# Designing a minibinder against peptide deformylase

A cysteine in a glycine-containing loop marks our site on bacterial peptide deformylase, the enzyme that removes the formyl group from newly made proteins. Around it lie tyrosines, acidic side chains and exposed stretches of backbone. What should a 71-residue minibinder offer such a surface?

Target sequence: MLRPILIHPDPRLKKLCDPVTGITDEIRMLADDMLETMYDAPGVGLAAPQVGVMKRLLVMDCVKEGTPEPLVLINPQVTWSSEDLSSYEEGCLSIPDQYAEVKRPASVIVRWTGLDGAEEERSFEGLWATCVQHEIDHLDGKLFIDYLGPLKRQMITRKMEKLKRERARTV

Starting binder: RLVVIVAEEYAEEVERYLKIKVYDKLKPGFARRLPDGRYRFSVWPKNEEERAAILEELRRRYGAEEVRLQF

In silico complex, binder last:
Amino acid sequence: MLRPILIHPDPRLKKLCDPVTGITDEIRMLADDMLETMYDAPGVGLAAPQVGVMKRLLVMDCVKEGTPEPLVLINPQVTWSSEDLSSYEEGCLSIPDQYAEVKRPASVIVRWTGLDGAEEERSFEGLWATCVQHEIDHLDGKLFIDYLGPLKRQMITRKMEKLKRERARTV
Amino acid sequence: RLVVIVAEEYAEEVERYLKIKVYDKLKPGFARRLPDGRYRFSVWPKNEEERAAILEELRRRYGAEEVRLQF
């Protein structure tokens, strides 16, 4: 089932998400809905707070060609970050049509719980590294625009406020 | 991953073309009608060469617009 994606500004996008304490049928349904919502948007990542669920769960698939590789990360934790930084022009499904350069560690190791309850650990690089860090930031109430100067962040926020007003009028 | 938008008038032709090119790898959200009447298609070409060829053909024949993916 598709879930509505919250648009910045929204107080739920700024909250610290709670750990997932059990892999219930509700959590499995959330993960499936988030994958469907991510692919439909279309995007390469999505965090639970973006669909209004304040849980530490994210989904991603950064495959460019070949077979899709959907990942579901429950309670993800960055356990290592490279000293080397990478710059990427990031966008966000909760901040439509806005892009800005953000610098992040070029490589990370992330540990998480899978849907089967298994503990997973993986080294991410390239687009995968940027994406997983972007989505984990959502779980901590951080948006990519928080890395920008205050004038740029404010300009983007005003554009989003205008967009939300326009969408409210066209129902 | 390749995501494109085409005008409604080309949607059936594009759908048939993509089904032939990626016929055994169609995924959820392969084809979607947008609120403005245009159609969006999402496929996974097998490699970058195939991706580039499909995108160029769709641009040339149907004026397809590539969609930029976001996080």

Every structure and every effect on binding described here comes from computation, with nothing measured at the bench.

At the start, binder Arg1 lies against target Tyr39, while the binder's tail, Val67 to Phe71, runs past target Pro42, Val44 and Cys92. Each design makes two substitutions in the template, meaning the best binder so far.

## Design 1

What happens with E48D in the binder's second helix and R68Y in its tail?

Result: The pair is predicted to weaken binding. Binder Arg68 forms a salt bridge and a backbone hydrogen bond with target Glu89, and rests against target Tyr99. Tyrosine loses both links and only grazes Tyr99. Binder Asp48, like the glutamate it replaces, leaves a negative charge near target Glu65. The lost Glu89 interactions are the likelier cost, and the template stays.

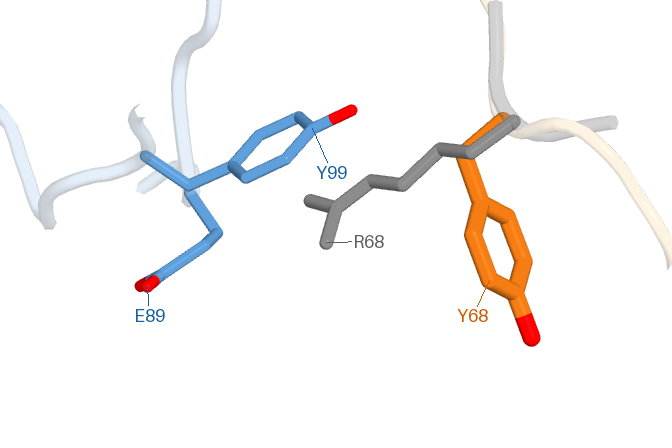
R68Y beside target Glu89 and Tyr99, with the old side chain gray, the new one orange and target residues blue. Here and below, any dashes link polar atoms that lie close in one sampled model; the text follows the consensus of the predictions, so the two can differ.

## Design 2

How do large rings at both ends of the binder, R1Y and F71W, fare?

Result: This design is predicted to bind worse. Binder Tyr1 keeps arginine's contacts with target Tyr39 but loses the hydrogen bond to the Gly43 backbone. Binder Trp71 gains a backbone bond with target Leu93 while leaving Tyr88 and Cys131. Either end could be responsible, and neither substitution is kept.

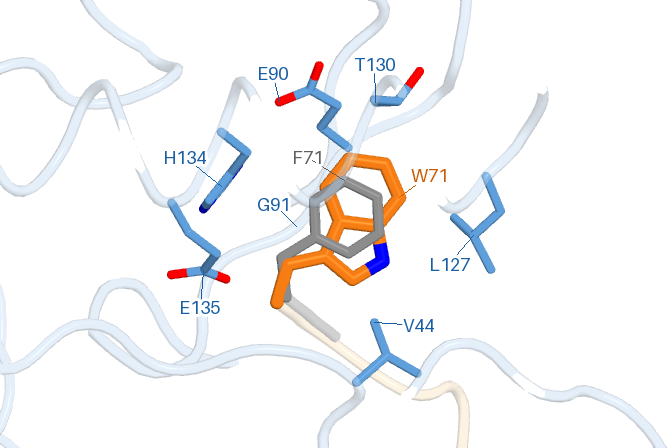
F71W among target Val44, Glu90, Leu127, Thr130 and His134.

## Design 3

Suppose R68Y comes with R51K, in the second helix. What would you expect?

Result: The predicted effect is negative. Binder Tyr68 does settle against target Tyr99 this time, but a neutral ring cannot replace the salt bridge to Glu89. Binder Lys51 hardly reaches target Glu65, where arginine makes contact. We keep the starting template.

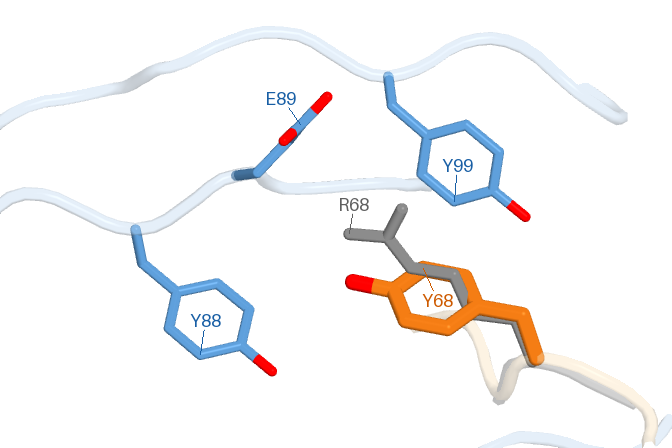
R68Y with target Tyr88, Glu89 and Tyr99.

## Design 4

What about R1N at the amino terminus, with K46L in the loop before the second helix?

Result: Binding is predicted to weaken greatly. Binder Asn1 keeps its main-chain bond with target Lys64 but loses arginine's hold on Tyr39 and Gly43, probably because it is too short. Binder Trp44 also loses contact with target Tyr39 and Gly66. A new backbone bond from binder Leu46 to target Gly66 apparently cannot compensate, and the pair is dropped.

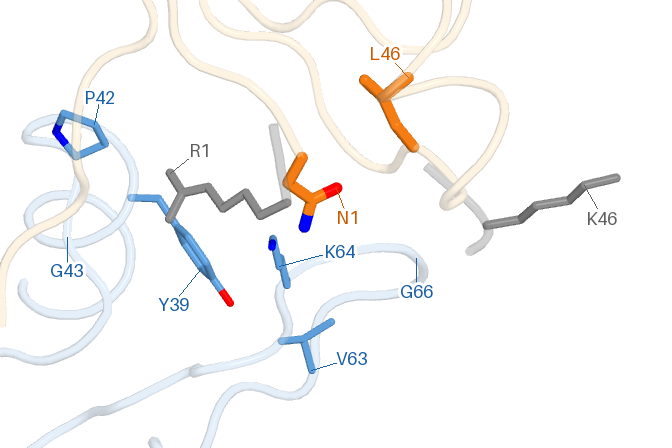
R1N and K46L near target Tyr39, Gly43, Lys64 and Gly66.

## Design 5

Now R68Y is paired with a charge reversal, E48K. Where does that leave us?

Result: Predicted binding is essentially unchanged. Binder Tyr68 again gives up target Glu89, while binder Lys48 removes the like charge beside target Glu65, though it scarcely touches that residue. Relief at one position may offset loss at the other, which need not make positive charge at 48 useful in general. The template stands.

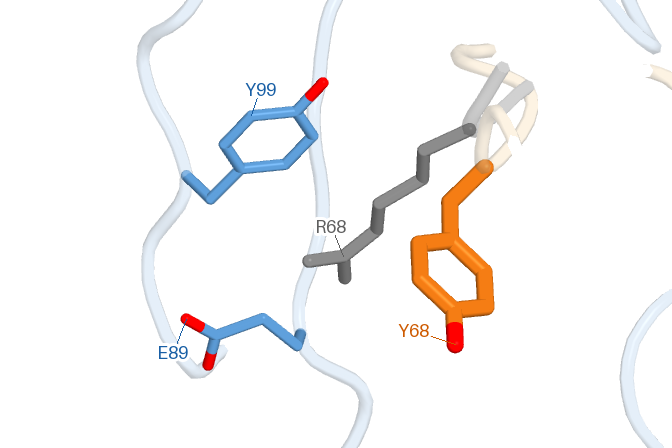
R68Y alongside target Glu89 and Tyr99.

## Design 6

What do two loop prolines, K27P and Q70P, do?

Result: Together they are predicted to strengthen binding. Binder Pro70 keeps glutamine's backbone bond with target Val44 and its packing against Gly91, Cys92 and Leu93, but gives up Tyr99 and a hydrogen bond to Cys92. Binder Pro27 loses lysine's contact with target Pro68, and binder Arg1 gains a backbone bond with target Val63. Proline restricts the backbone, so it may hold the tail in a suitable shape, although neither substitution is tested alone. Both enter the template.

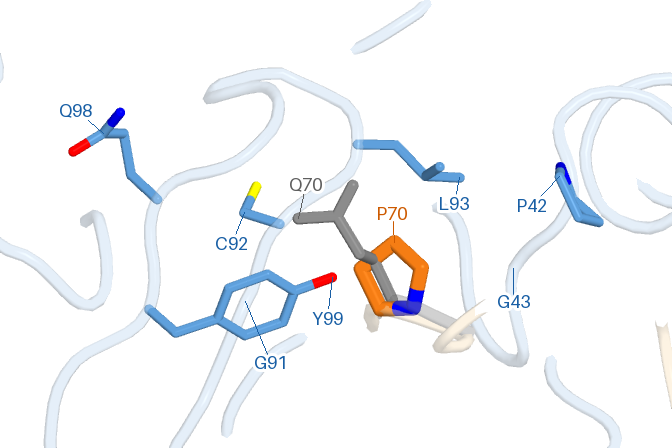
Q70P beside target Gly91, Cys92, Leu93 and Tyr99.

## Design 7

What follows from replacing two arginines, through R1E and, in the second strand, R32L?

Result: The predicted effect is strongly negative, and no reliable bound arrangement emerges. In the template, binder Arg1 donates hydrogen bonds to the backbone of target Tyr39 and Gly43, and binder Arg32 pairs with target Asp40. Glutamate's side chain cannot donate those bonds and leucine has no charge, so plausibly both attachments fail. Neither substitution stays.

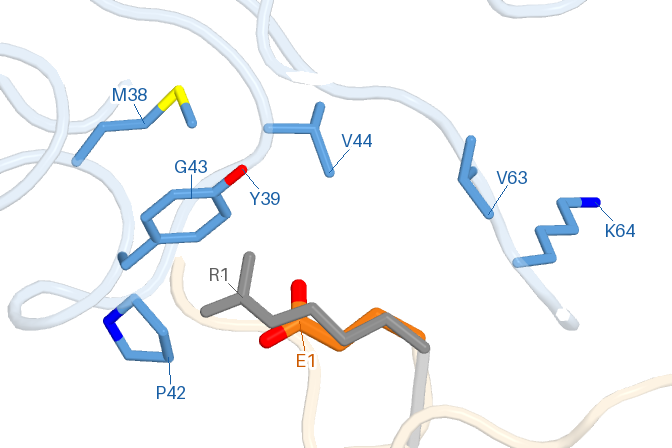
R1E, laid onto the template's pose, near target Tyr39, Gly43, Val63 and Lys64.

## Design 8

Consider a smaller first residue, R1V, and a larger tail residue, L69W. Which way does binding move?

Result: The design is predicted to bind far worse, and its position on the target is uncertain. Valine lacks the reach and polar tip of binder Arg1, and tryptophan may crowd the spot where binder Leu69 meets target Pro42 and Val44. These are inferences from the template, which we retain.

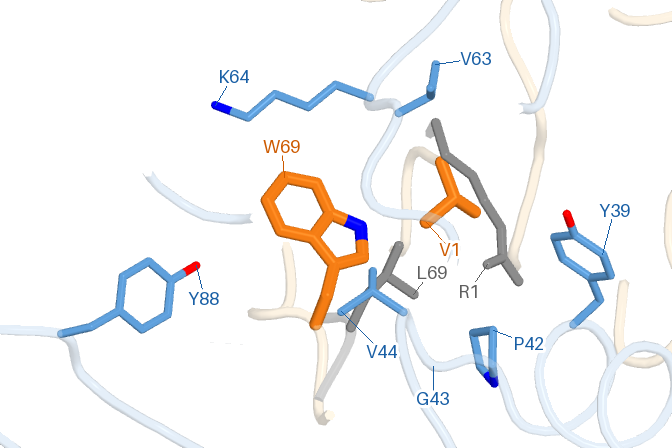
R1V and L69W with target Tyr39, Pro42, Gly43 and Val44.

## Design 9

What if a ring and a positive charge trade places, through R1Y and the loop substitution W44K?

Result: A large loss of binding is predicted, with no trustworthy pose to inspect. In the template, binder Trp44 spreads across target Tyr39, Val63, Gly66 and Pro68 and hydrogen-bonds to the Val63 backbone. A slender lysine probably cannot cover that surface, and binder Arg1 disappears from the same patch. The template is unchanged.

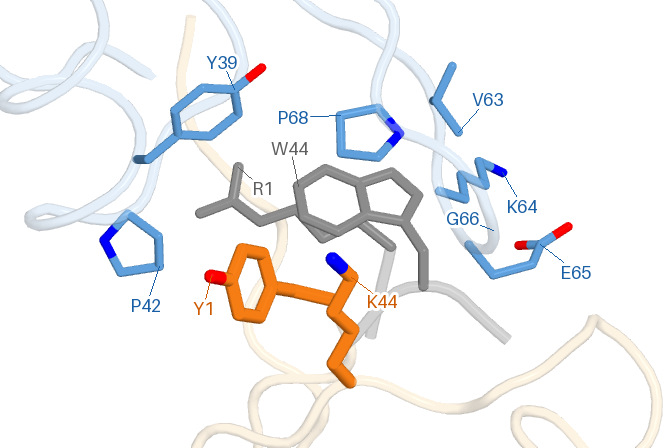
R1Y and W44K near target Tyr39, Val63, Gly66 and Pro68.

## Design 10

How does the binder respond to K46P in the loop and F71Y at the carboxyl terminus?

Result: It is predicted to bind better. Binder Tyr71 keeps phenylalanine's packing against target Val44, Glu90, Leu127, Thr130 and His134, loses Tyr88 and Cys131, and adds a backbone bond with Gly45. Its hydroxyl has no evident partner. Binder Pro46, like lysine, only brushes target Glu65 and Gly66, but may steady the loop carrying binder Trp44. We cannot divide the credit, and both substitutions are carried forward.

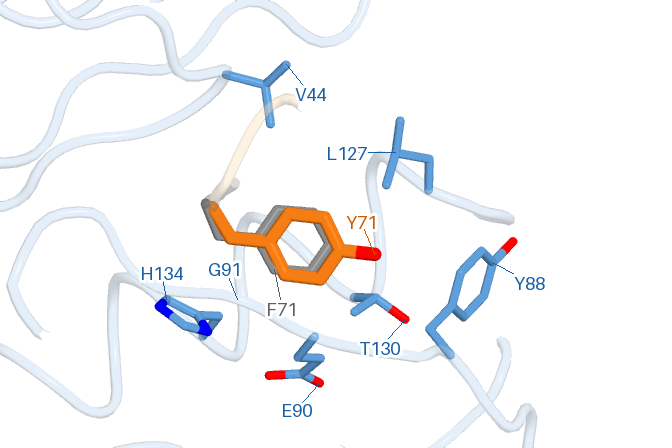
F71Y among target Val44, Tyr88, Glu90, Leu127, Thr130 and His134.

## Design 11

What does R1V do alongside P46S, which replaces the new proline?

Result: These substitutions are predicted to weaken binding sharply. Binder Val1 preserves the main-chain bonds with target Val63 and Lys64 but loses Tyr39 and Gly43, suggesting that arginine's side chain matters. Binder Ser46 remains peripheral, while nearby Trp44 loses its hydrogen bond to target Val63, perhaps because the loop is looser. We keep neither.

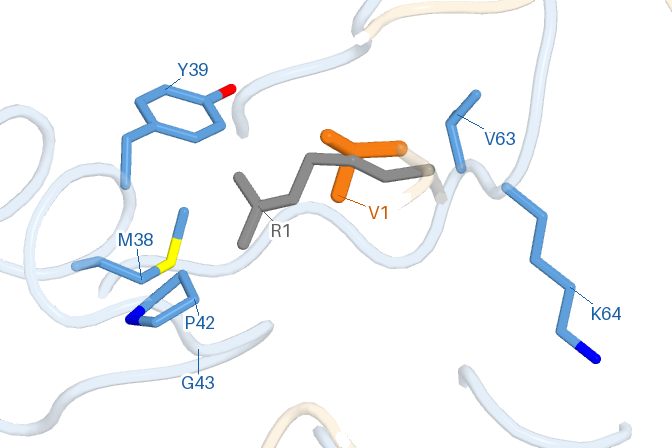
R1V beside target Tyr39, Gly43, Val63 and Lys64.

## Design 12

Take P28K in a loop and R51V in the second helix. What is your guess?

Result: The predicted effect is positive. Neither proline nor lysine at binder position 28 holds a lasting contact, and binder Val51 only skims target Lys64 and Glu65, whereas arginine lies against Glu65. Elsewhere, binder Val67 and Leu69 gain contact with target Pro42 and Gly43, respectively. Contacts at the substituted positions do not explain the gain. This design becomes the template.

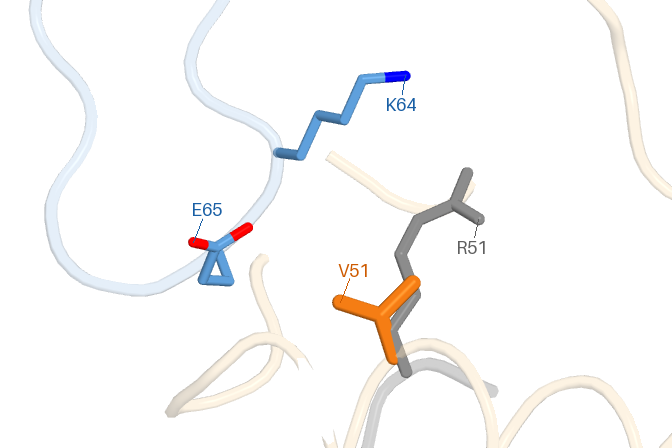
R51V next to target Lys64 and Glu65.

## Design 13

What comes of combining R40M, in the third strand, with R68Y?

Result: Weaker binding is predicted. Binder Met40 trades arginine's hydrogen bond to the backbone of target Asp40 for nonpolar contact with Pro42. Binder Tyr68 holds neither target Glu89 nor Tyr99. The added packing seems too little to repay these losses, so both arginines remain.

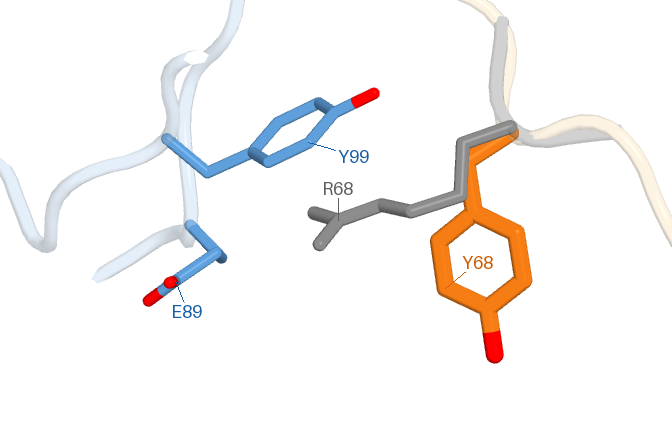
R68Y shown with target Glu89 and Tyr99.

## Design 14

And if those same positions receive R40F and R68E?

Result: This version is predicted to bind much worse. Binder Phe40, like methionine, meets target Pro42 and gives up the bond to Asp40. Binder Glu68 loses the salt bridge and brings negative charge toward target Glu89. That reversal may explain the larger penalty, though the ring could contribute. The template holds.

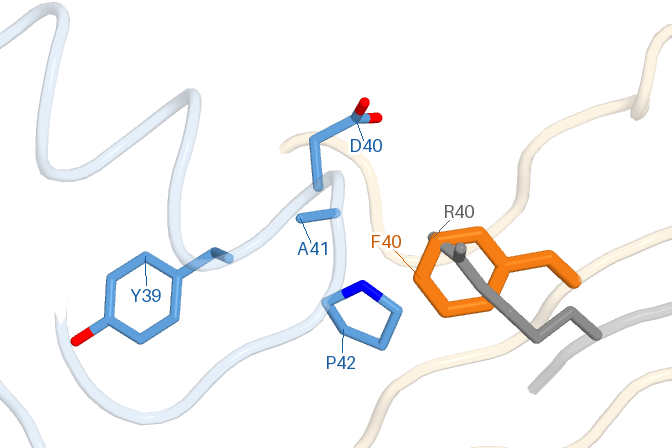
R40F beside target Tyr39, Asp40, Ala41 and Pro42.

## Design 15

How about V3I in the first strand, together with E48R?

Result: The pair is predicted to weaken binding substantially. Binder Ile3 touches target Pro42 as valine does, and binder Arg48, like glutamate, hardly meets target Glu65, so local contacts explain little. Binder Arg1 and Trp44 both lose hydrogen bonds to target Val63, and binder Leu69 leaves target Gly43. Added bulk may shift the fit, and both substitutions are discarded.

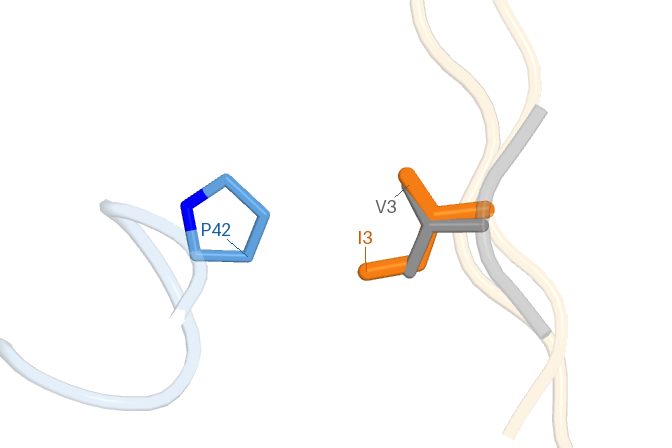
V3I next to target Pro42.

## Design 16

What happens when tail neighbors change together, as R68V and L69W?

Result: Predicted binding falls steeply, and the binder cannot be placed with confidence. Valine cannot reproduce the salt bridge from binder Arg68 to target Glu89. Tryptophan may again be too large where binder Leu69 fits against target Pro42, Gly43 and Val44, although here, as in design 8, an arginine is also lost. The template stays.

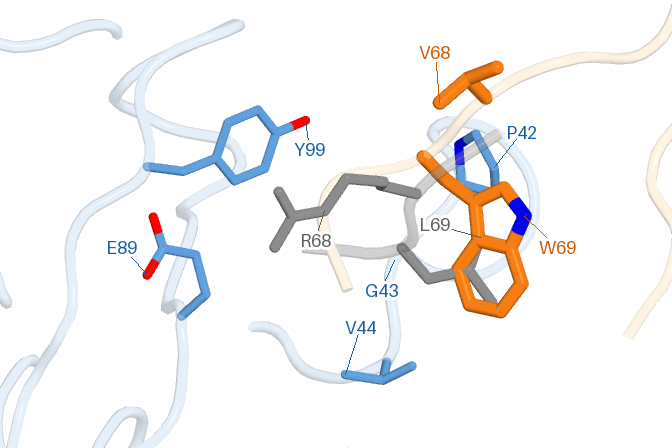
L69W and R68V with target Pro42, Gly43, Val44, Glu89 and Tyr99.

## Design 17

What would you predict for E48D with a larger terminal ring, Y71W?

Result: The predicted effect is large and negative. Binder Trp71 keeps tyrosine's contacts, adds target Tyr88, Glu89 and Cys131, and hydrogen-bonds to Glu90 and His134. Meanwhile, binder Asp48 puts like charge near target Glu65, and binder Leu69 loses target Gly43. Repulsion or a strained tail could outweigh the additions, so more contacts need not mean a better design. Neither substitution is adopted.

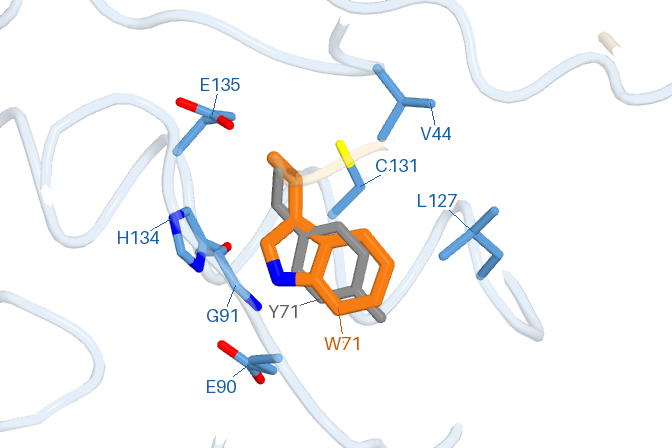
Y71W among target Val44, Glu90, Leu127, Cys131 and His134.

## What this target wants

The best binder is design 12, which carries K27P, P28K, K46P, R51V, Q70P and F71Y and is predicted to bind far better than the start.

Final binder: RLVVIVAEEYAEEVERYLKIKVYDKLPKGFARRLPDGRYRFSVWPPNEEEVAAILEELRRRYGAEEVRLPY

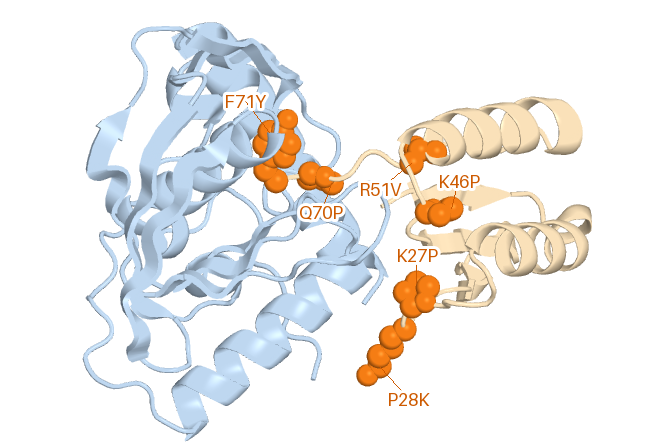
The final complex, with the target pale blue, the binder pale orange and side chains that differ from the start as orange spheres.

Because substitutions come in pairs, preferences at single positions remain inferences. Around target Tyr39, the predictions favor a long hydrogen-bond donor at binder position 1 and a broad aromatic ring at 44, supplied by arginine and tryptophan. Every design that replaces Arg1 is predicted to bind worse. Nearby, binder Arg32 and Arg40 engage the charge and backbone of target Asp40, and compact binder Val3 meets target Pro42.

Along the binder's tail, the predictions favor Arg68 opposite target Glu89, a medium-sized nonpolar Leu69 against target Pro42 to Val44, a rigid Pro70 beside target Cys92, and Tyr71 among target Val44, Leu127 and His134. Prolines at binder positions 27 and 46, Lys28 and Val51 accompany predicted gains with little direct contact.

The predictions disfavor tryptophan at binder positions 69 and 71, acidic residues at 1 and 68, aspartate at 48 near target Glu65, and trading the polar links of the anchoring arginines for nonpolar packing.